Side-chain swaps in a minibinder against a DUF427 domain-containing protein

The target is a DUF427 domain-containing protein, or possibly one domain of it, with the sequence: MFNKPKPIPPAPGQESVWDYPRPPRCEDTDKHIQIIFNGETIVDTRNAKRILETSHPPTYYLPPADINMAYLEQTDQTSFCEWKGRSIYYSLEVNGKQAINVAWAYPNPTAGFAQLKDHIAFYAQPMDACLVDGQQIIPQPGGFYGGWITPDVVGPFKGEPGTMWW

The starting design is a minibinder of 86 residues: MEEYERLFLRIKRNAMREYARITHKDRQSQAALDRAEANGKGEEAAREAYAFSQQQLRDIEAMMAEVEREYAELVREYEEAVRASQ

Predicted starting complex, target first:
Amino acid sequence: MFNKPKPIPPAPGQESVWDYPRPPRCEDTDKHIQIIFNGETIVDTRNAKRILETSHPPTYYLPPADINMAYLEQTDQTSFCEWKGRSIYYSLEVNGKQAINVAWAYPNPTAGFAQLKDHIAFYAQPMDACLVDGQQIIPQPGGFYGGWITPDVVGPFKGEPGTMWW
Amino acid sequence: MEEYERLFLRIKRNAMREYARITHKDRQSQAALDRAEANGKGEEAAREAYAFSQQQLRDIEAMMAEVEREYAELVREYEEAVRASQ
């Protein structure tokens, strides 16, 4: 018997991941996104895009203009998303400290996700801080997912054991 | 039954692609750790990177095992229902 989600009703100012669409939608956000690694600010932007998909907390895609790209090195890693297409990956190196394959982008996204082109998303777990509007996010469970949980987003969230079919 | 099979195969295919990616990342992280240990420099950061890739590997392996188990249980429940209707 499959584990059925029991969506949490959102309070005013909150959003439910169970109201997000499938297939996913990309939208602009003016939320303040900051990423800190080894004492340095890697990202500081209010010009992010975010991907909304049923059961997933939002994944934030950040414009290169607001990223300290000198700290990023593209690797030979790739992956495939059935919605967005083929990805490339970046490692991060700051003052001798490395985080391997911690960020990704879709250089040739599918037509429905064209606005994601060249924007970069980050796993939160390896970072010293990932902030949305000044609040430290909680990484989505299942450490290979890229969603960021904030207080204004309610679940339950895909990623814990028993949620594979969500 | 056919819909569940299609869903299972899609989930399994996506998980296998992630497994391949995570395995490759794990090899890169191991190689980076080996280099850091040989050089005596940056070892702690390389261990953290390797620990992260190892955790991702454990997570995807657990997901794959759960999908296989859930599908096997679904098949057993279906077969039991068919026998009970005979």

The binder lays two helices across a site built from strands and loops. Helix 1 runs from target Trp165, past Glu82, to a polar patch of Asp76, Gln77 and Asn101. Helix 2 returns from target Lys97 and Ile100, over Pro126 and the glycine-rich loop bearing Phe144, to Met164 and Trp165. All the complexes here are computed models, and every binding outcome is a prediction drawn from them. Each variant is made from the best design so far, the baseline, and compared with it.

The first variant combines binder Ala45 to Ile with Phe52 to Tyr, and its predicted binding outlook is strongly negative. On helix 2, Ala45 rests against target Lys97, while Phe52 sits among target Tyr123, Gln125 and Pro126. The variant cannot be placed reliably on the target. Either the branched isoleucine or the added hydroxyl could crowd a close fit, but the two effects cannot be separated.

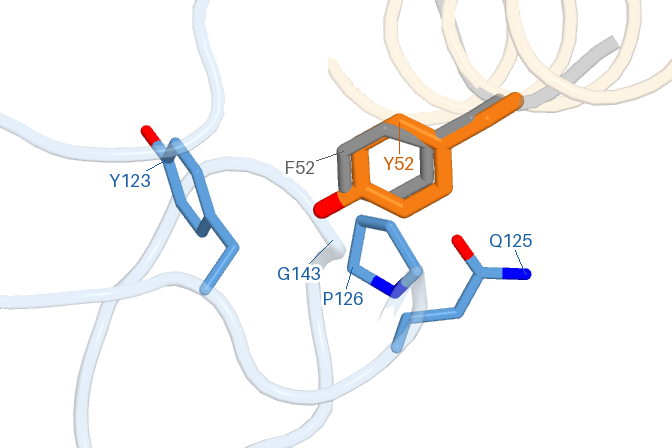
Binder Phe52 to Tyr, overlaid on the baseline pose near target Tyr123, Gln125 and Pro126, with the old side chain gray, the new one orange and target residues blue. Throughout, dashed lines are the polar contacts of just the one model drawn; the discussion ignores those that don't recur across predictions.

With binder Ala49 to Asn applied, binding is predicted to be greatly enhanced. This helix 2 alanine simply touches target Ile100. Asparagine keeps that contact and adds a hydrogen bond to the Ile100 backbone, and on helix 1, Arg10 settles against target Glu82. The likely explanation is that a short amide satisfies a main-chain group that a methyl cannot. This variant becomes the baseline.

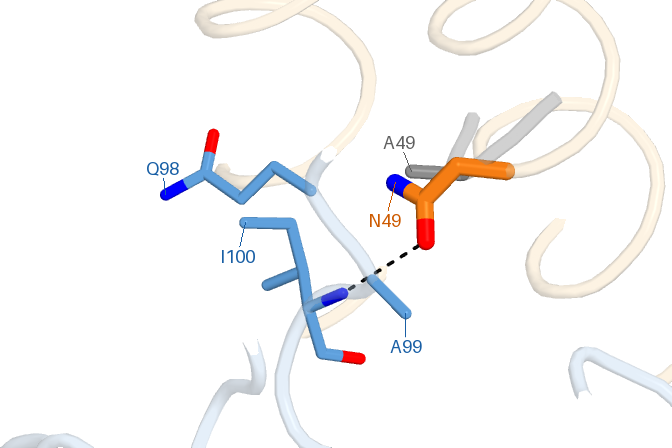
Binder Ala49 to Asn beside target Gln98, Ala99 and Ile100.

Between the baseline and a variant with Glu18 to Met and Asn49 to Leu, the better predicted binder is the baseline, by a wide margin. Glu18, on helix 1, only grazes target Ser79 and Phe144, whereas Asn49 bonds to the backbone of target Ile100. No dependable complex emerges for the variant. Leucine is close to asparagine in size but its side chain cannot make that bond, so it is the natural suspect, although the methionine may contribute.

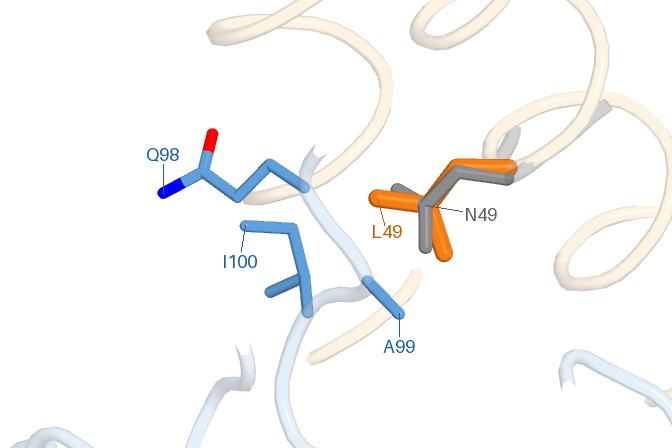
Binder Asn49 to Leu, superimposed on the baseline pose by target Gln98, Ala99 and Ile100.

Carrying Phe8 to Ile, the binder is essentially unchanged in predicted binding. Both side chains lean on target Trp165 from helix 1, which suggests that an aliphatic group serves about as well as a ring here. Binder Glu70 and Tyr71 lose contacts with that tryptophan, and Glu66 with target Pro161, at no evident cost. The baseline keeps Phe8.

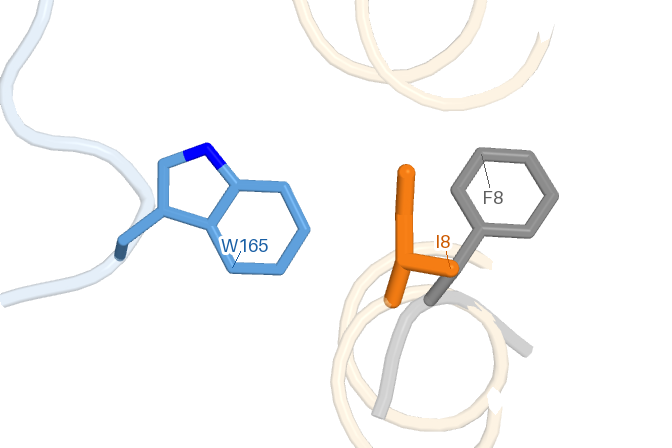
Binder Phe8 to Ile next to target Trp165.

Against the target, the Asp59 to Phe variant is predicted to perform far worse than the baseline. From helix 2, the aspartate touches target Gly142 and Phe144 and hydrogen bonds to the Gly143 backbone. Phenylalanine loses that bond while reaching further, to target Tyr145 and Gly159. Binder Gln56, Met63 and Glu66 also give up contacts, and new hydrogen bonds from Asn49 and Gln55 do not compensate. This loop seems to prefer a small polar partner for its backbone over a ring that disturbs the neighbours.

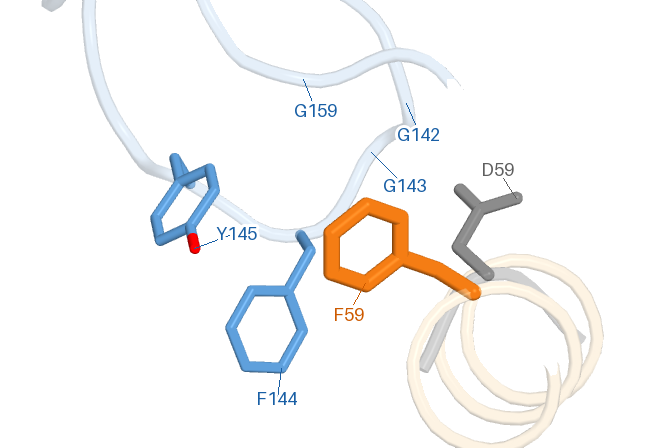
Binder Asp59 to Phe among target Gly142, Gly143, Phe144, Tyr145 and Gly159.

For binder Glu66 to Met, the computed outlook is sharply negative. Further along helix 2, the glutamate lies over target Pro161, Gly162 and Met164, with a hydrogen bond to the Gly162 backbone. The variant finds no well-defined position on the target. Methionine has similar reach but no carboxylate, so the backbone bond is plausibly what is missed.

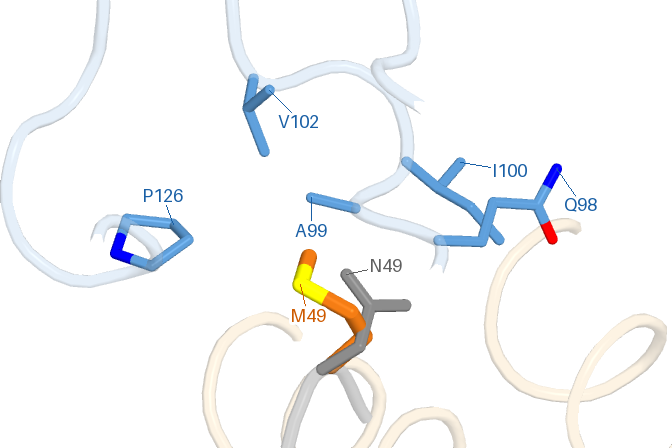
Binder Asn49 to Met, a separate swap, near target Gln98, Ile100, Val102 and Pro126.

With Gln28 to Asn and Asn49 to Met applied to the same baseline, in a variant that precedes the Glu66 swap, expected binding is severely reduced. Binder Gln28, on helix 1, hydrogen bonds to target Asp76, and Asn49 to the backbone of target Ile100. The modelled placement is too uncertain to read new contacts from. The shorter amide may fall short of Asp76, and methionine cannot replace asparagine's bond, so either swap could be responsible.

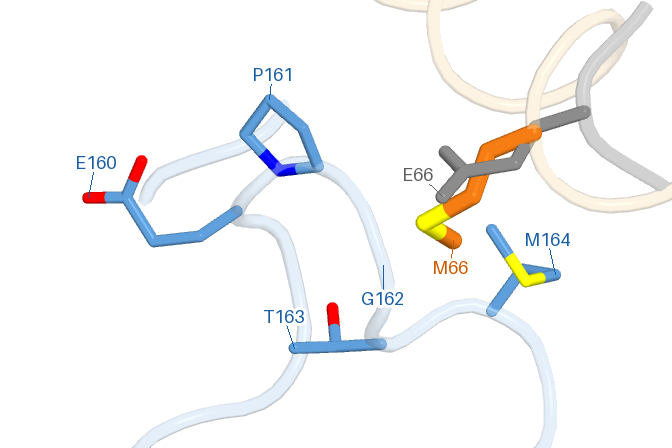
The separate binder Glu66 to Met swap, overlaid on the baseline pose near target Pro161, Gly162 and Met164.

Of the baseline and the Asn14 to Tyr variant, the baseline is by far the better binder in the models. Asn14 hydrogen bonds from helix 1 to target Glu82, and with tyrosine there is no trustworthy docking. Tyrosine can donate a hydrogen bond too, but its hydroxyl sits at the end of a rigid ring, probably too far out for this gap.

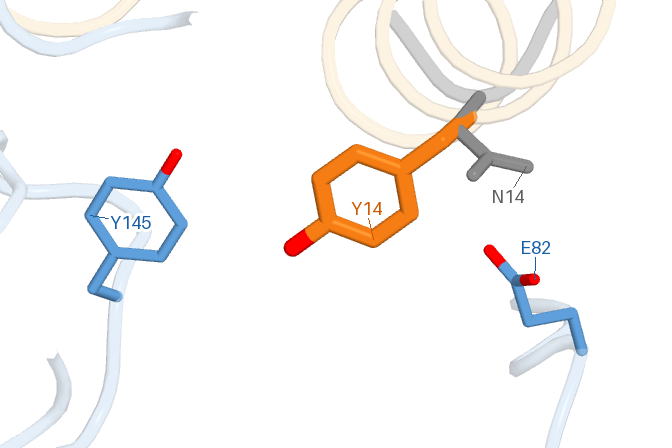
Binder Asn14 to Tyr, set onto the baseline pose beside target Glu82 and Tyr145.

Carrying Leu7 to Phe and Arg17 to Lys, both on helix 1, the binder is impaired in predicted binding. Position 7 stays against target Trp165 and trades target Met1 for Phe2. Arg17 lies against target Phe80, which lysine hardly reaches. Binder Lys25 gains a backbone hydrogen bond to target Gln77, but Arg10 and Asn14 lose contacts with target Glu82, as does Tyr71 with Trp165. A flat guanidinium may suit the Phe80 ring better than an amine, though neither swap is tested alone.

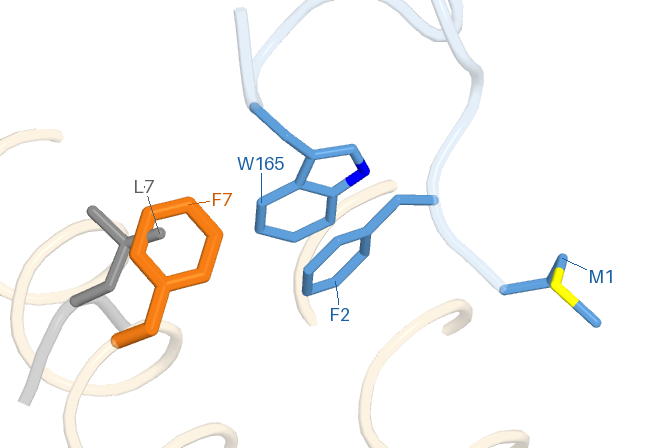
Binder Leu7 to Phe with target Met1, Phe2 and Trp165.

The variant with Ala45 to Asn and Met63 to Leu is predicted to perform better than the baseline. Asn45 retains alanine's contact with target Lys97 and extends to Gln98, bonding to its backbone, as binder Asn49 now does too. Further down helix 2, leucine meets target Phe144 and Met164 just as methionine does. Binder Ile11 gains a contact with Met164, while His24, Glu66 and Tyr71 shed some packing. The new backbone bonds are an attractive explanation, but the credit belongs to the pair, and both swaps carry forward.

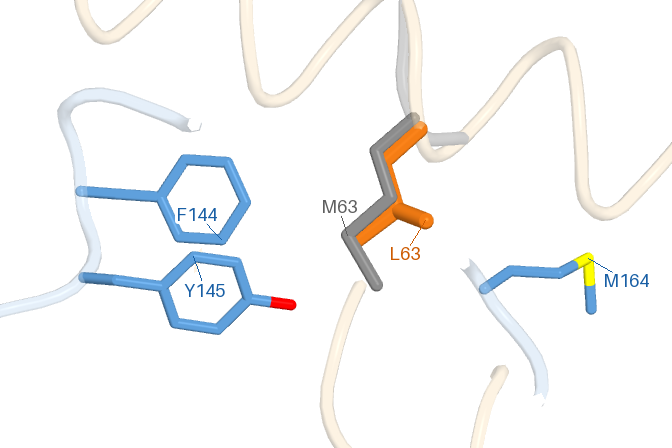
Binder Met63 to Leu near target Phe144, Tyr145 and Met164.

For binder Lys25 to Thr, the predicted outlook is positive. In the baseline this helix 1 lysine merely rests against target Asn101. Threonine holds that contact and hydrogen bonds to both Gln77 and Asn101, although binder Arg21 loses a backbone bond to Gln77. A hydroxyl held near the helix appears to fit these amides better than a long, flexible chain. Thr25 joins the baseline.

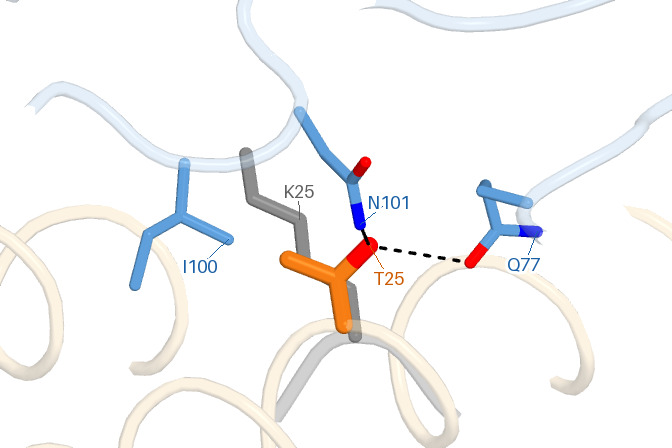
Binder Lys25 to Thr beside target Gln77, Ile100 and Asn101.

With binder Glu18 to Pro and Ile60 to Val applied, modelled binding is reduced. Proline meets target Phe144 more fully than glutamate does, and valine still touches that ring from helix 2. Elsewhere, binder Asn49 loses its bond to the target Ile100 backbone, and Ile11 and Arg21 come away from target Met164 and Ser79 respectively. Proline lacks the backbone NH a helix relies on and could cause such scattered losses, though a role for valine is not excluded.

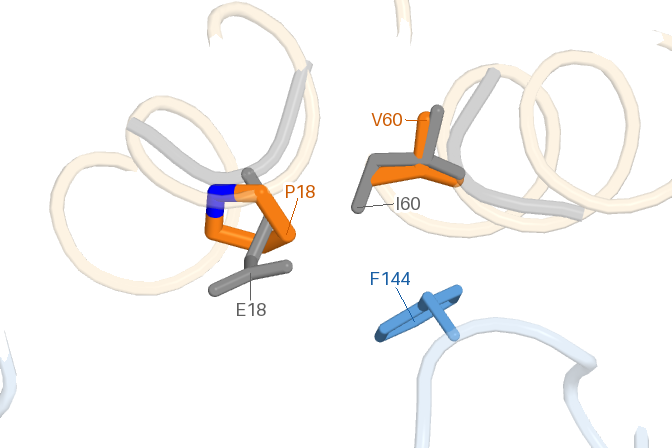
Binder Ile60 to Val and Glu18 to Pro around target Phe144.

Between the baseline and the Val67 to Leu variant, neither is clearly the better predicted binder. Valine contacts target Met164 from helix 2, and the longer leucine reaches Trp165 as well. That gain may be offset by packing lost at binder Ile11, Asp59 and Glu66. Val67 stays.

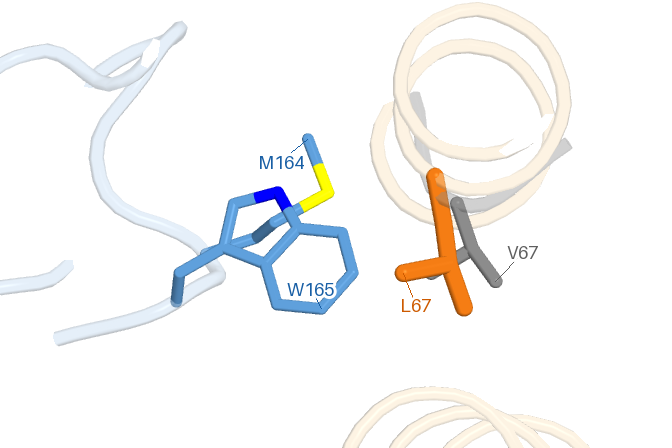
Binder Val67 to Leu by target Met164 and Trp165.

Carrying Glu18 to Asp, the binder shows little change in expected binding. Either acid only brushes target Phe144, so shortening it presumably gives up very little. Binder Gln56 loses its contact with the same ring without apparent penalty, and Glu18 is retained.

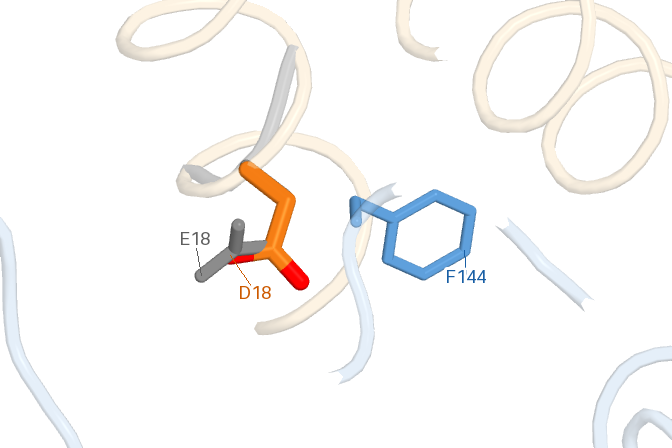
Binder Glu18 to Asp near target Phe144.

The Ile60 to Ala variant is predicted to perform on par with the baseline. Even alanine touches target Phe144, and binder Glu18 gains a contact with the ring as Gln56 loses one. Bulk at position 60 therefore looks dispensable, which points to proline as the likelier problem in the earlier pair. The baseline keeps Ile60.

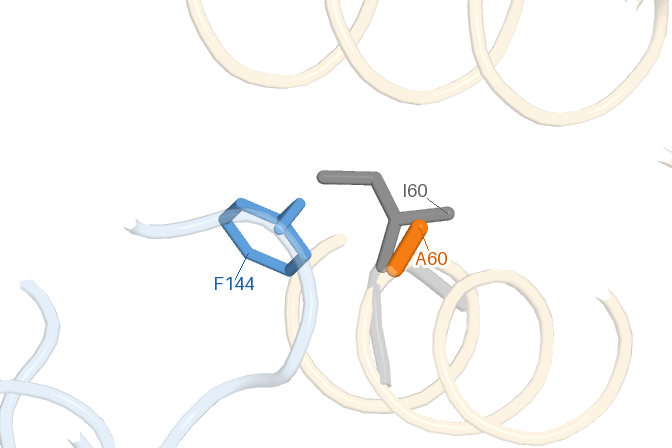
Binder Ile60 to Ala next to target Phe144.

For binder Tyr4 to Phe, the computed outlook is neutral. Although Tyr4 meets target Phe2 in the starting model, neither ring now makes a persistent contact from this end of helix 1, so the hydroxyl probably has little to do. The swap is not kept.

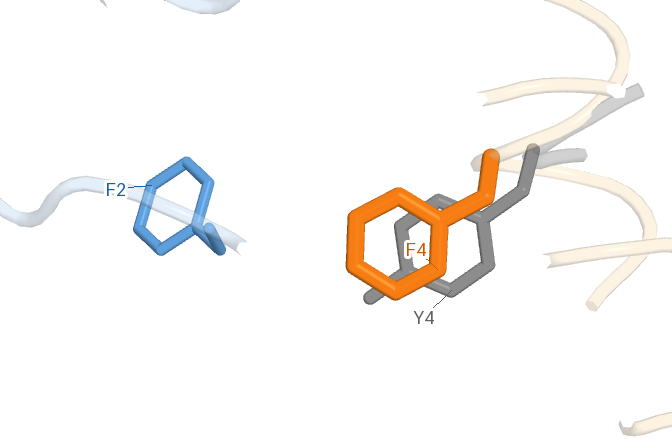
Binder Tyr4 to Phe shown with target Phe2.

The best design overall carries Lys25 to Thr, Ala45 to Asn, Ala49 to Asn and Met63 to Leu. Its interface is modelled with confidence, and it is predicted to bind far better than the start. Its sequence is: MEEYERLFLRIKRNAMREYARITHTDRQSQAALDRAEANGKGEENARENYAFSQQQLRDIEALMAEVEREYAELVREYEEAVRASQ

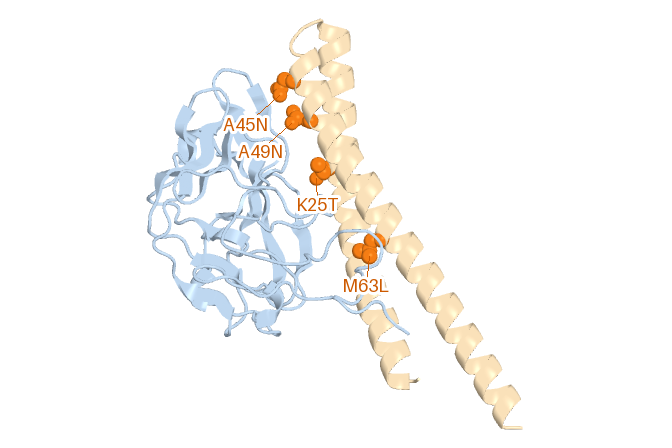
The whole final complex, with the target pale blue, the binder pale orange and side chains that differ from the start as orange spheres.

Above all, the predictions favor polar side chains that reach the target's backbone. On binder helix 2, that means Asn49 against target Gln98 and Ile100, Asp59 against Gly143, and Glu66 against Gly162 and Thr163. Asn45 fits the pattern, although its benefit is seen only together with Leu63. On helix 1 they favor compact hydrogen-bonding residues, with Asn14 facing target Glu82 and Thr25 facing Gln77 and Asn101.

Hydrophobic contact comes from binder Leu7 and Ile11 at target Trp165, Phe52 at Tyr123 and Pro126, and Ile22, Leu63 and Val67 around Phe144 and Met164. Binder Arg17 and Arg21 lie against target Phe80 and Tyr89 respectively. Positions 4, 8, 18, 60 and 67 tolerate the single swaps tried, with no predicted gain. The models argue against hydrophobic replacements for the backbone-binding residues, a bulky ring at position 14 and, more tentatively, proline within helix 1.